The binder covers a mostly helical face of the C-terminal domain of large ribosomal subunit protein bL12, from a vertebrate. Lysines and an adjoining loop border a small hydrophobic patch on this face. The binder is a 116-residue nanobody, numbered sequentially along its chain. All structures and binding outcomes here are computed, and none comes from an assay.

Target: MLNIPDMGMLQMAGASTRPAEGAAEADDEDVPLKLEKTHFTVRLTEIKGSDKVKLIKEVKACIPGINLVQAKKLVESLPQEIKANVVKEEAETLKASLEAAGGGVVVD

Starting nanobody: QVQLVESGGGLVQPRGSLRLSCAASGFTVSKAMMSWYRQAPGKEREMVSTIDDDGDEINYSDSVKGRFTISRDNAKNTVYLHMNSLKPEDTAVYYCNALKGNRDPWGQGTQVTVSS

Computed backbone of the complex, before any changes:
């Protein structure tokens, strides 16, 4: 059975199904239990603050086992993945610490 | 005005030693992350060594680890690169870089040539 996801011009919300609209129901949208995303990837995408050194040192603190040379290189070559497959609480903690250090952060 | 001036480059024989200096003006080296880079002919600029703003962490690239030492003299507002056991592969223009706030000034570079 073909899934018809294009009833109306809907935006994708990260699920494979349309979230809210249509006179006709997509076969998979309302039948299976909605899967909640449980693991996230934290990416540093830009330098927003005025203190690159503070951001470099925070990046080094966020990634176990990297040194200052590696952290500086990472910040100078954005965008970069900081940590993958972390639970929501950890992702939000990392985002907050990196944003406080002047980073632009995306969690997805 | 912020400025970095490198000096101490020159021609040296293999296994020789050289000390590069990076004199800073317009800011204090003890409150900046200081780095040395080098660029060999036909190659991209690469980071050689870094000392953080607190001086608590010092790192080297694998190609120079054990042979080069970065140090800082706060009284002279100067950062050094002590280079030992020099090889022809170390031939490059060496650049000093500072990161302080949003500023990341570069020096003009000093040539190091290791005879082959």
């Amino acid at each position: 059975m073909l899934n018809i996801p294009d009833m109306g011009m809907l935006q994708m919300a990260g699920a494979s199904t349309r979230p809210a609209e249509g006179a006709a129901e997509a076969d998979d949208e309302d039948v299976p239990l909605k899967l909640e995303k449980t693991h996230f990837t934290v990416r540093l995408t830009e330098i927003k603050g005025s203190d690159k050194v503070k951001l470099i040192k925070e990046v080094k603190a966020c990634i176990p086992g990297i040194n200052l040379v590696q952290a500086k290189k990472l910040v100078e070559s954005l965008p970069q993945e900081i940590k993958a497959n972390v639970v929501k609480e950890e992702a939000e903690t990392l985002k907050a610490s990196l944003e406080a250090a002047g980073g632009g952060v995306v969690v997805d | 005005q912020v400025q970095l001036v490198e000096s101490g480059g020159g021609l040296v024989q293999p296994r020789g030693s050289l000390r590069l200096s990076c004199a800073a003006s317009g800011f204090t080296v003890s409150k900046a992350m200081m780095s040395w880079y080098r660029q060999a002919p036909g190659k991209e600029r690469e980071m050689v060594s870094t000392i953080d703003d607190d001086g608590d962490e010092i790192n080297y690239s694998d190609s120079v680890k054990g042979r080069f030492t970065i140090s800082r003299d706060n009284a002279k507002n100067t950062v050094y690169l002590h280079m030992n056991s020099l090889k022809p592969e170390d031939t490059a223009v060496y650049y000093c870089n500072a990161l302080k706030g949003n500023r990341d000034p570069w020096g003009q570079g000093t040539q190091v040539t290791v005879s082959s």

The target's patch comprises V53, I56, L68 and V69, with K52, K57, K60 and K72 around it. Each round substitutes binder residues in the baseline, the best design so far, and compares the result with that baseline.

## Round 1: E57M

Binder E57, in CDR2, forms a salt bridge with target K60, packs against K60 and L68, and hydrogen-bonds to the L68 backbone. E57M is expected to leave affinity about unchanged and is not retained. Methionine lies against target K57, K60 and L68, so nonpolar contact may offset the lost polar bonds.

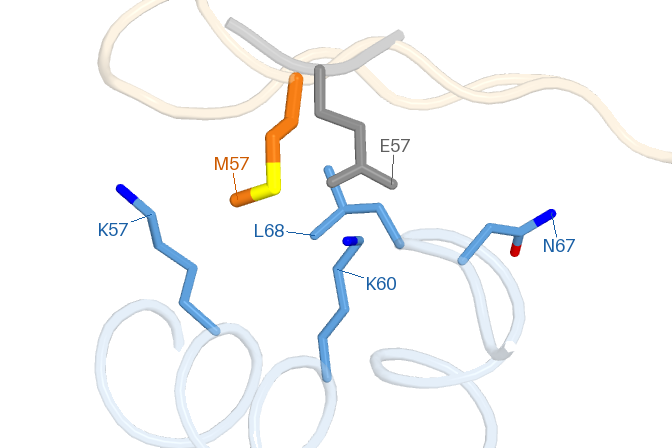
E57M near target K57, K60, N67 and L68, with the old side chain gray, the new one orange and target residues blue. The close-ups each come from a single predicted structure, whose polar contacts are dashed; only those that persist from model to model count as bonds in the text.

## Round 2: M33W + N97Y + L99Q

In CDR1, M33 rests on target V53, I56 and L68. In CDR3, N97 hydrogen-bonds to target K72, while L99 contacts K52 and V53. The combination is expected to reduce affinity and is dropped. No reliable binding mode emerges. The added rings may crowd the interface, but no substitution is isolated.

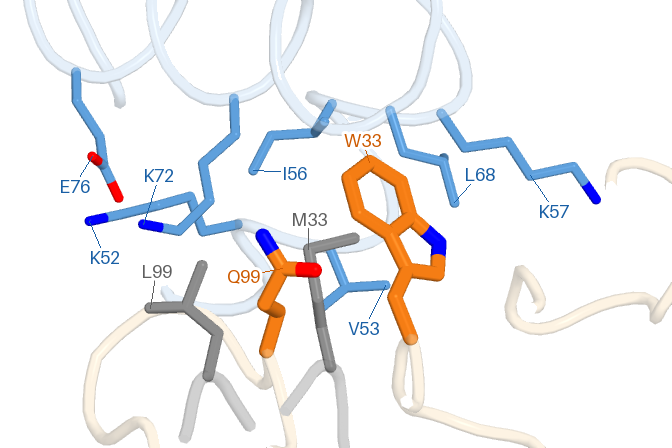
M33W and L99Q beside target K52, V53, I56, L68 and K72.

## Round 3: D52E

D52, in CDR2, sits against target L68. Lengthening it to glutamate is expected to have little effect on affinity, so the baseline stands. E52 keeps that contact, suggesting room for an extra methylene, although the binder loses some packing on target V53 and I56.

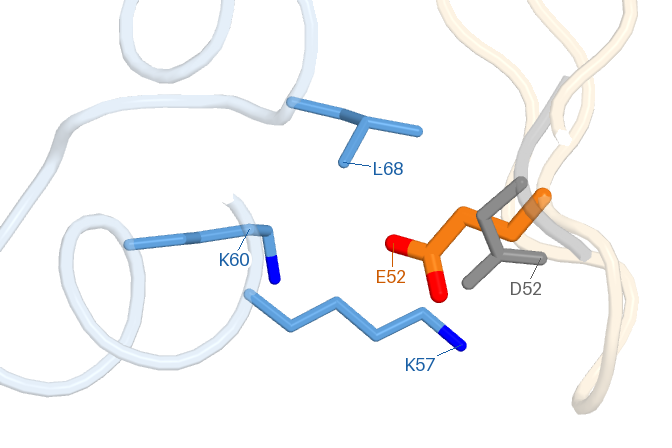
D52E with target K57, K60 and L68.

## Round 4: D52F + D53S + G101H

Binder D52 contacts target L68, and D53 touches V53 and pairs with K57. G101, in CDR3, makes a backbone-to-backbone hydrogen bond with target K52. Together the substitutions are expected to reduce affinity and are discarded. The complex cannot be modelled with confidence. Removing acids from beside a lysine-rich face may contribute, as may the added bulk.

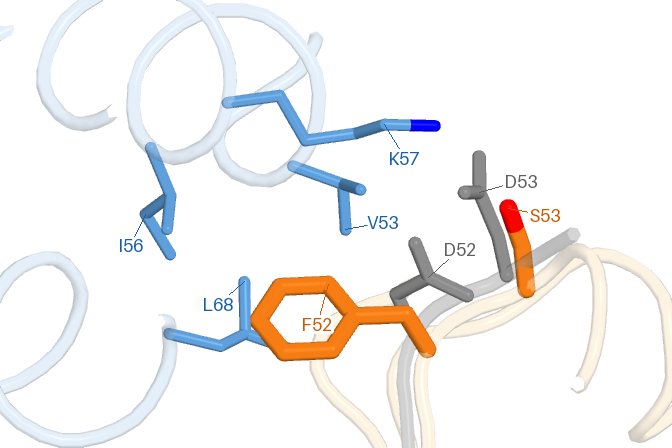
D52F and D53S laid onto the earlier design's pose, near target V53, I56, K57 and L68.

## Round 5: M33L

Binder M33 spans target V53, I56 and L68. With leucine here, expected affinity is about the same, and methionine stays. L33 reaches only V53, which suggests that the wider reach of methionine is dispensable.

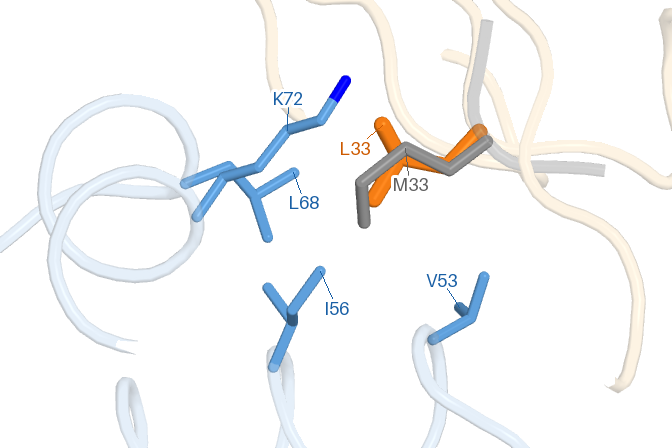
M33L with target V53, I56, L68 and K72.

## Round 6: D52F + D53N + L99S

The original residues contact target L68 (binder D52), V53 and K57 (binder D53), and K52 and V53 (binder L99). This set is expected to reduce affinity and is not kept. Its placement is uncertain. It shares D52F with round 4, but the loss of charge at 53 or of packing at 99 could also be responsible.

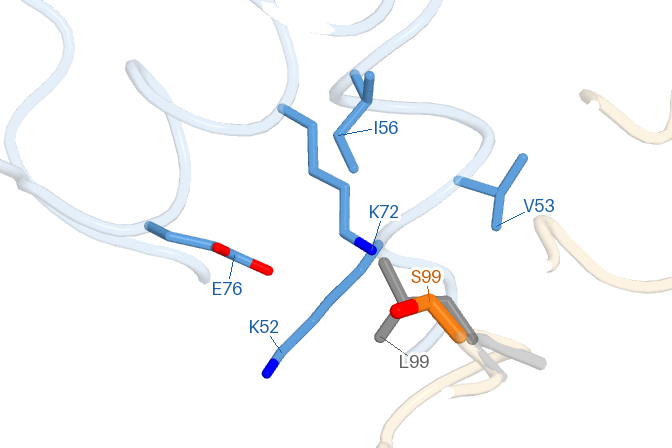
L99S laid onto the earlier design's pose, near target K52, V53, I56 and K72.

## Round 7: L99R

Binder L99 lies against target K52 and V53. Arginine is expected to reduce affinity, so leucine remains. The variant has no dependable docking position, plausibly because it brings a positive charge close to target K52 and K72.

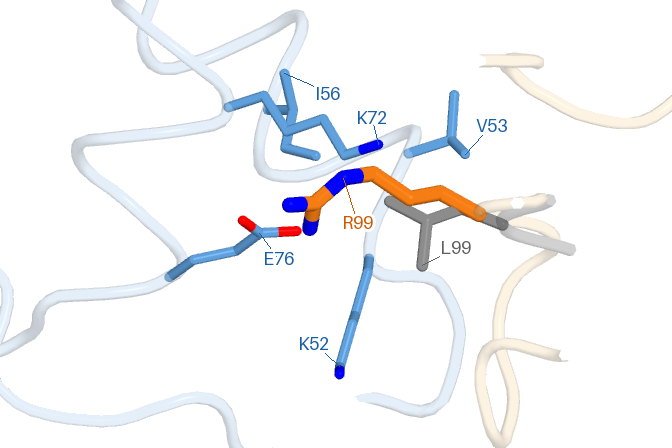
L99R laid onto the earlier design's pose, near target K52, V53, K72 and E76.

## Round 8: L99I

The same leucine, on target K52 and V53, becomes isoleucine. No appreciable change in affinity is expected, and the baseline holds. I99 preserves both contacts and also reaches target K72. An uncharged chain of similar size probably fits equally well along the nonpolar stems of these lysines.

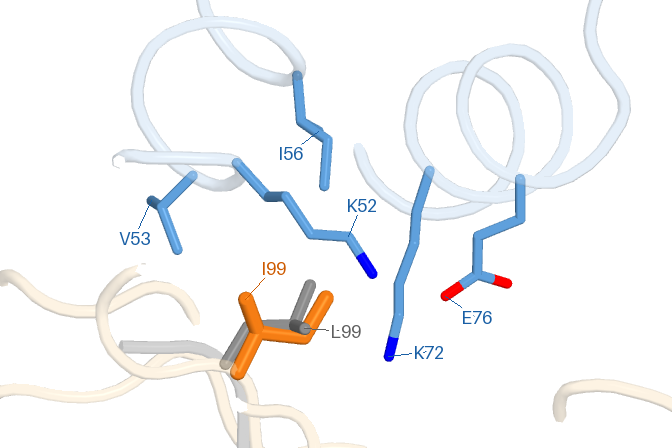
L99I with target K52, V53, I56 and K72.

## Round 9: K100Y

K100, in CDR3, makes no persistent contact with the target. K100Y is expected to enhance affinity greatly and becomes the baseline. Y100 has no lasting contact either. Elsewhere, binder N102 gains a hydrogen bond to the target K52 backbone, binder S35 and N97 lose theirs to K72, and binder M33 leaves I56. These contacts do not explain the gain. Less positive charge near a basic surface, or a better-organized CDR3, might account for it.

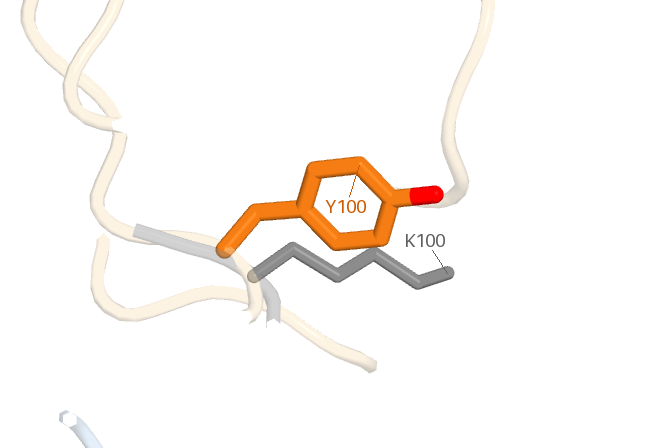
K100Y, with no target residue close enough to be drawn.

## Round 10: D53N

Binder D53 forms a salt bridge with target K57. Its amide counterpart is expected to leave affinity essentially level and is not adopted. N53 hydrogen-bonds to the same lysine, so a neutral polar partner appears sufficient here.

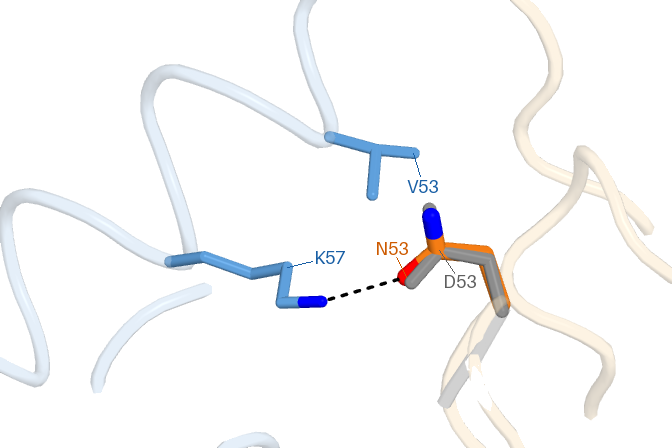
D53N with target V53 and K57.

## Round 11: E57G + N59L + L99W

Binder E57 engages target K60 and L68, N59 in CDR2 touches N67, and L99 contacts K52, V53 and K72. Replacing all three is expected to reduce affinity, and the baseline is kept. The nanobody adopts a different orientation: G57 only grazes target L68, L59 meets I56, L68, V69 and K72, and W99 lies on K54 and K57. The new packing apparently fails to compensate for the original arrangement.

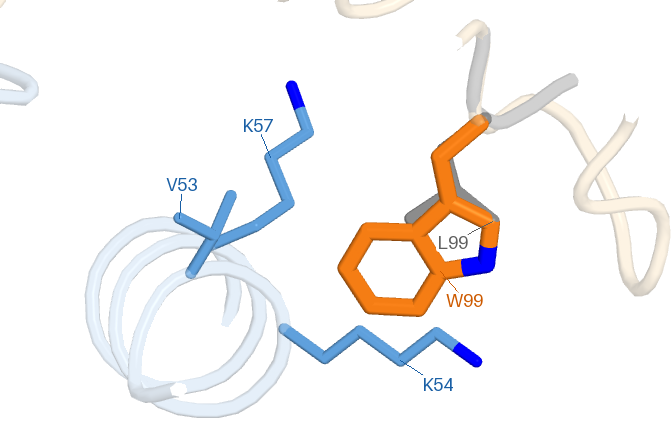
L99W near target V53, K54 and K57, with the old binder laid onto the new pose.

## Round 12: E57Y

Binder E57 pairs with target K60 and both packs against and hydrogen-bonds to L68. Tyrosine is expected to reduce affinity sharply and is rejected. No convincing complex is predicted. Methionine was tolerated on the earlier baseline, so the rigid ring is a likelier cause than lost charge alone.

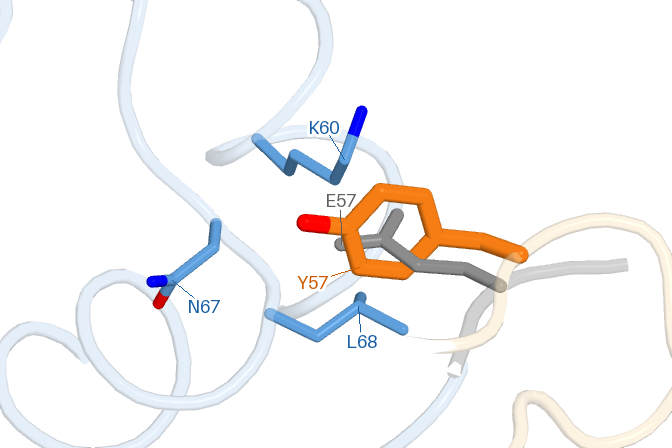
E57Y with target K60, N67 and L68.

## Round 13: T50Q

Binder T50, in CDR2, touches target V69 in the current baseline. T50Q is expected to enhance affinity and is carried forward. Q50 packs against target L68 and V69 and hydrogen-bonds to the V69 backbone, while binder N59 gains a hydrogen bond to N67 and contact with V69. The longer chain probably covers the patch better while its amide finds a polar partner.

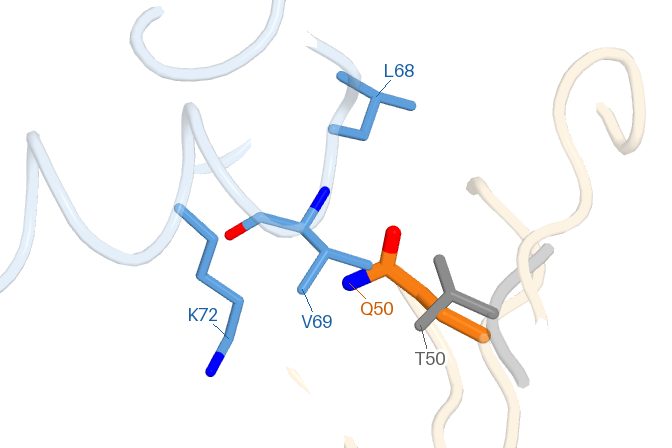
T50Q with target L68, V69 and K72.

## Round 14: M33L + Q50T + E57P

Binder M33 contacts target V53 and L68, Q50 covers L68 and V69, and E57 engages K60 and L68. The three substitutions are expected to reduce affinity substantially and are set aside. The binding mode is unresolved. Reverting position 50 undoes the previous gain, and proline may distort CDR2, but their shares cannot be separated.

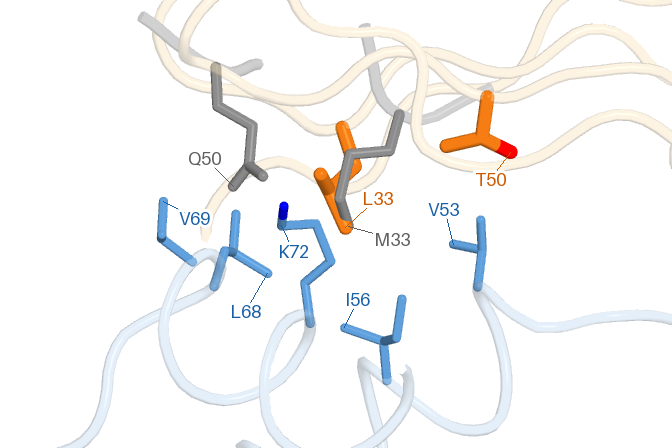
M33L and Q50T with target V53, I56, L68, V69 and K72.

## Round 15: Q50W

Binder Q50 lies on target L68 and V69, bonding to the V69 backbone. A large reduction in affinity is expected with tryptophan, so glutamine stays. The nanobody docks differently, with W50 against target K52 and hydrogen-bonded to the backbone of target S50. The indole is probably too bulky for the original site.

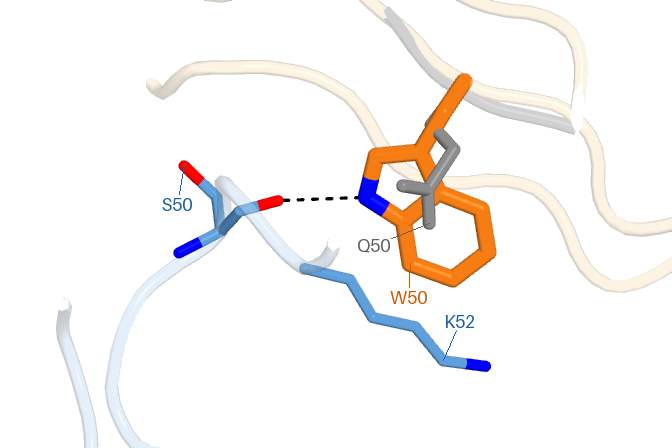
Q50W near target S50 and K52, with the old binder laid onto the new pose.

## Round 16: D53Y + N59L + N97H

Binder D53 pairs with target K57, N59 hydrogen-bonds to N67 and touches V69, and N97 only brushes K72. This variant is expected to reduce affinity markedly and is not retained. It yields no trustworthy placement. Lost polar bonds at 53 and 59 may contribute, although none of these substitutions is tested alone.

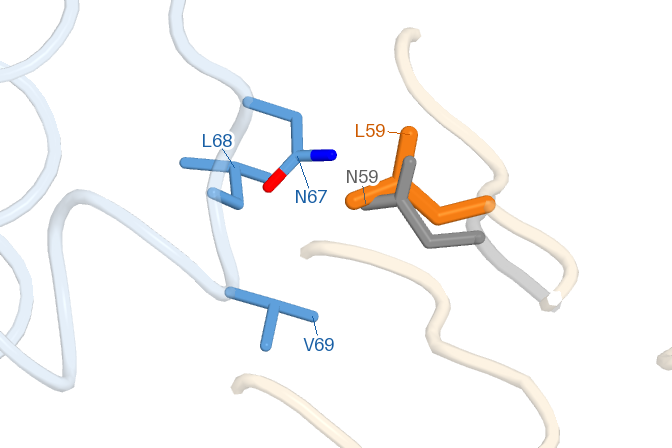
N59L with target N67, L68 and V69.

## Round 17: L99Q + G101L + D104E

In CDR3, L99 contacts target K52, V53 and K72, G101 bonds to the K52 backbone, and D104 sits near the like-charged E76. The combination is expected to enhance affinity and becomes the baseline. Q99 keeps the leucine's contacts. L101 retains the backbone bond and adds packing on target D51, while E104 forms a salt bridge with K72, though it remains near E76. Binder Q50 loses its bond to the V69 backbone, and N102 its backbone bond with target S50. The added packing and charge pairing may outweigh these losses, but no single substitution can be credited.

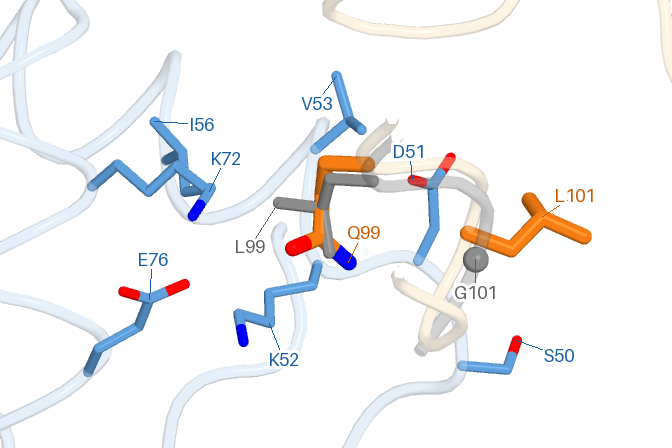
L99Q and G101L with target D51, K52, V53, K72 and E76.

## The final design

The best design carries T50Q + L99Q + K100Y + G101L + D104E. Its interface is modelled with confidence, and its predicted affinity is far higher than that of the starting nanobody.

Final nanobody: QVQLVESGGGLVQPRGSLRLSCAASGFTVSKAMMSWYRQAPGKEREMVSQIDDDGDEINYSDSVKGRFTISRDNAKNTVYLHMNSLKPEDTAVYYCNAQYLNREPWGQGTQVTVSS

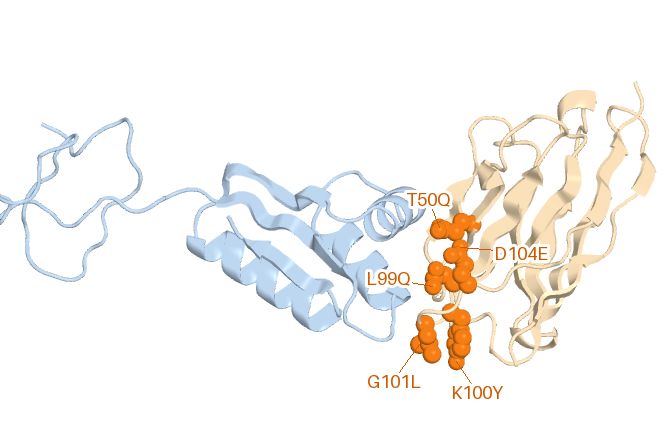
The whole final complex, with the target pale blue, the binder pale orange and side chains that differ from the start as orange spheres.

## What the predictions favor

On the target's hydrophobic patch, the predictions favor moderate bulk: methionine or leucine at binder position 33, and glutamine at 50 against L68 and V69. Position 99 suits a medium-sized uncharged chain along target K52, V53 and K72.

Around the patch, binder D53, D54, E57 and E104 pair with target K57, K60 and K72, although asparagine at 53 and methionine at 57 are each tolerated. Binder N59 hydrogen-bonds to target N67, while L101 and N102 hold the target's G49–K52 stretch through backbone bonds and packing. Tyrosine is strongly favored over lysine at binder position 100, despite making no steady contact.

The clearest choices to avoid are tryptophan at binder position 50, tyrosine at 57 and arginine at 99. Phenylalanine at 52 and leucine at 59 appear only in unfavorable combinations, so the evidence against them is weaker.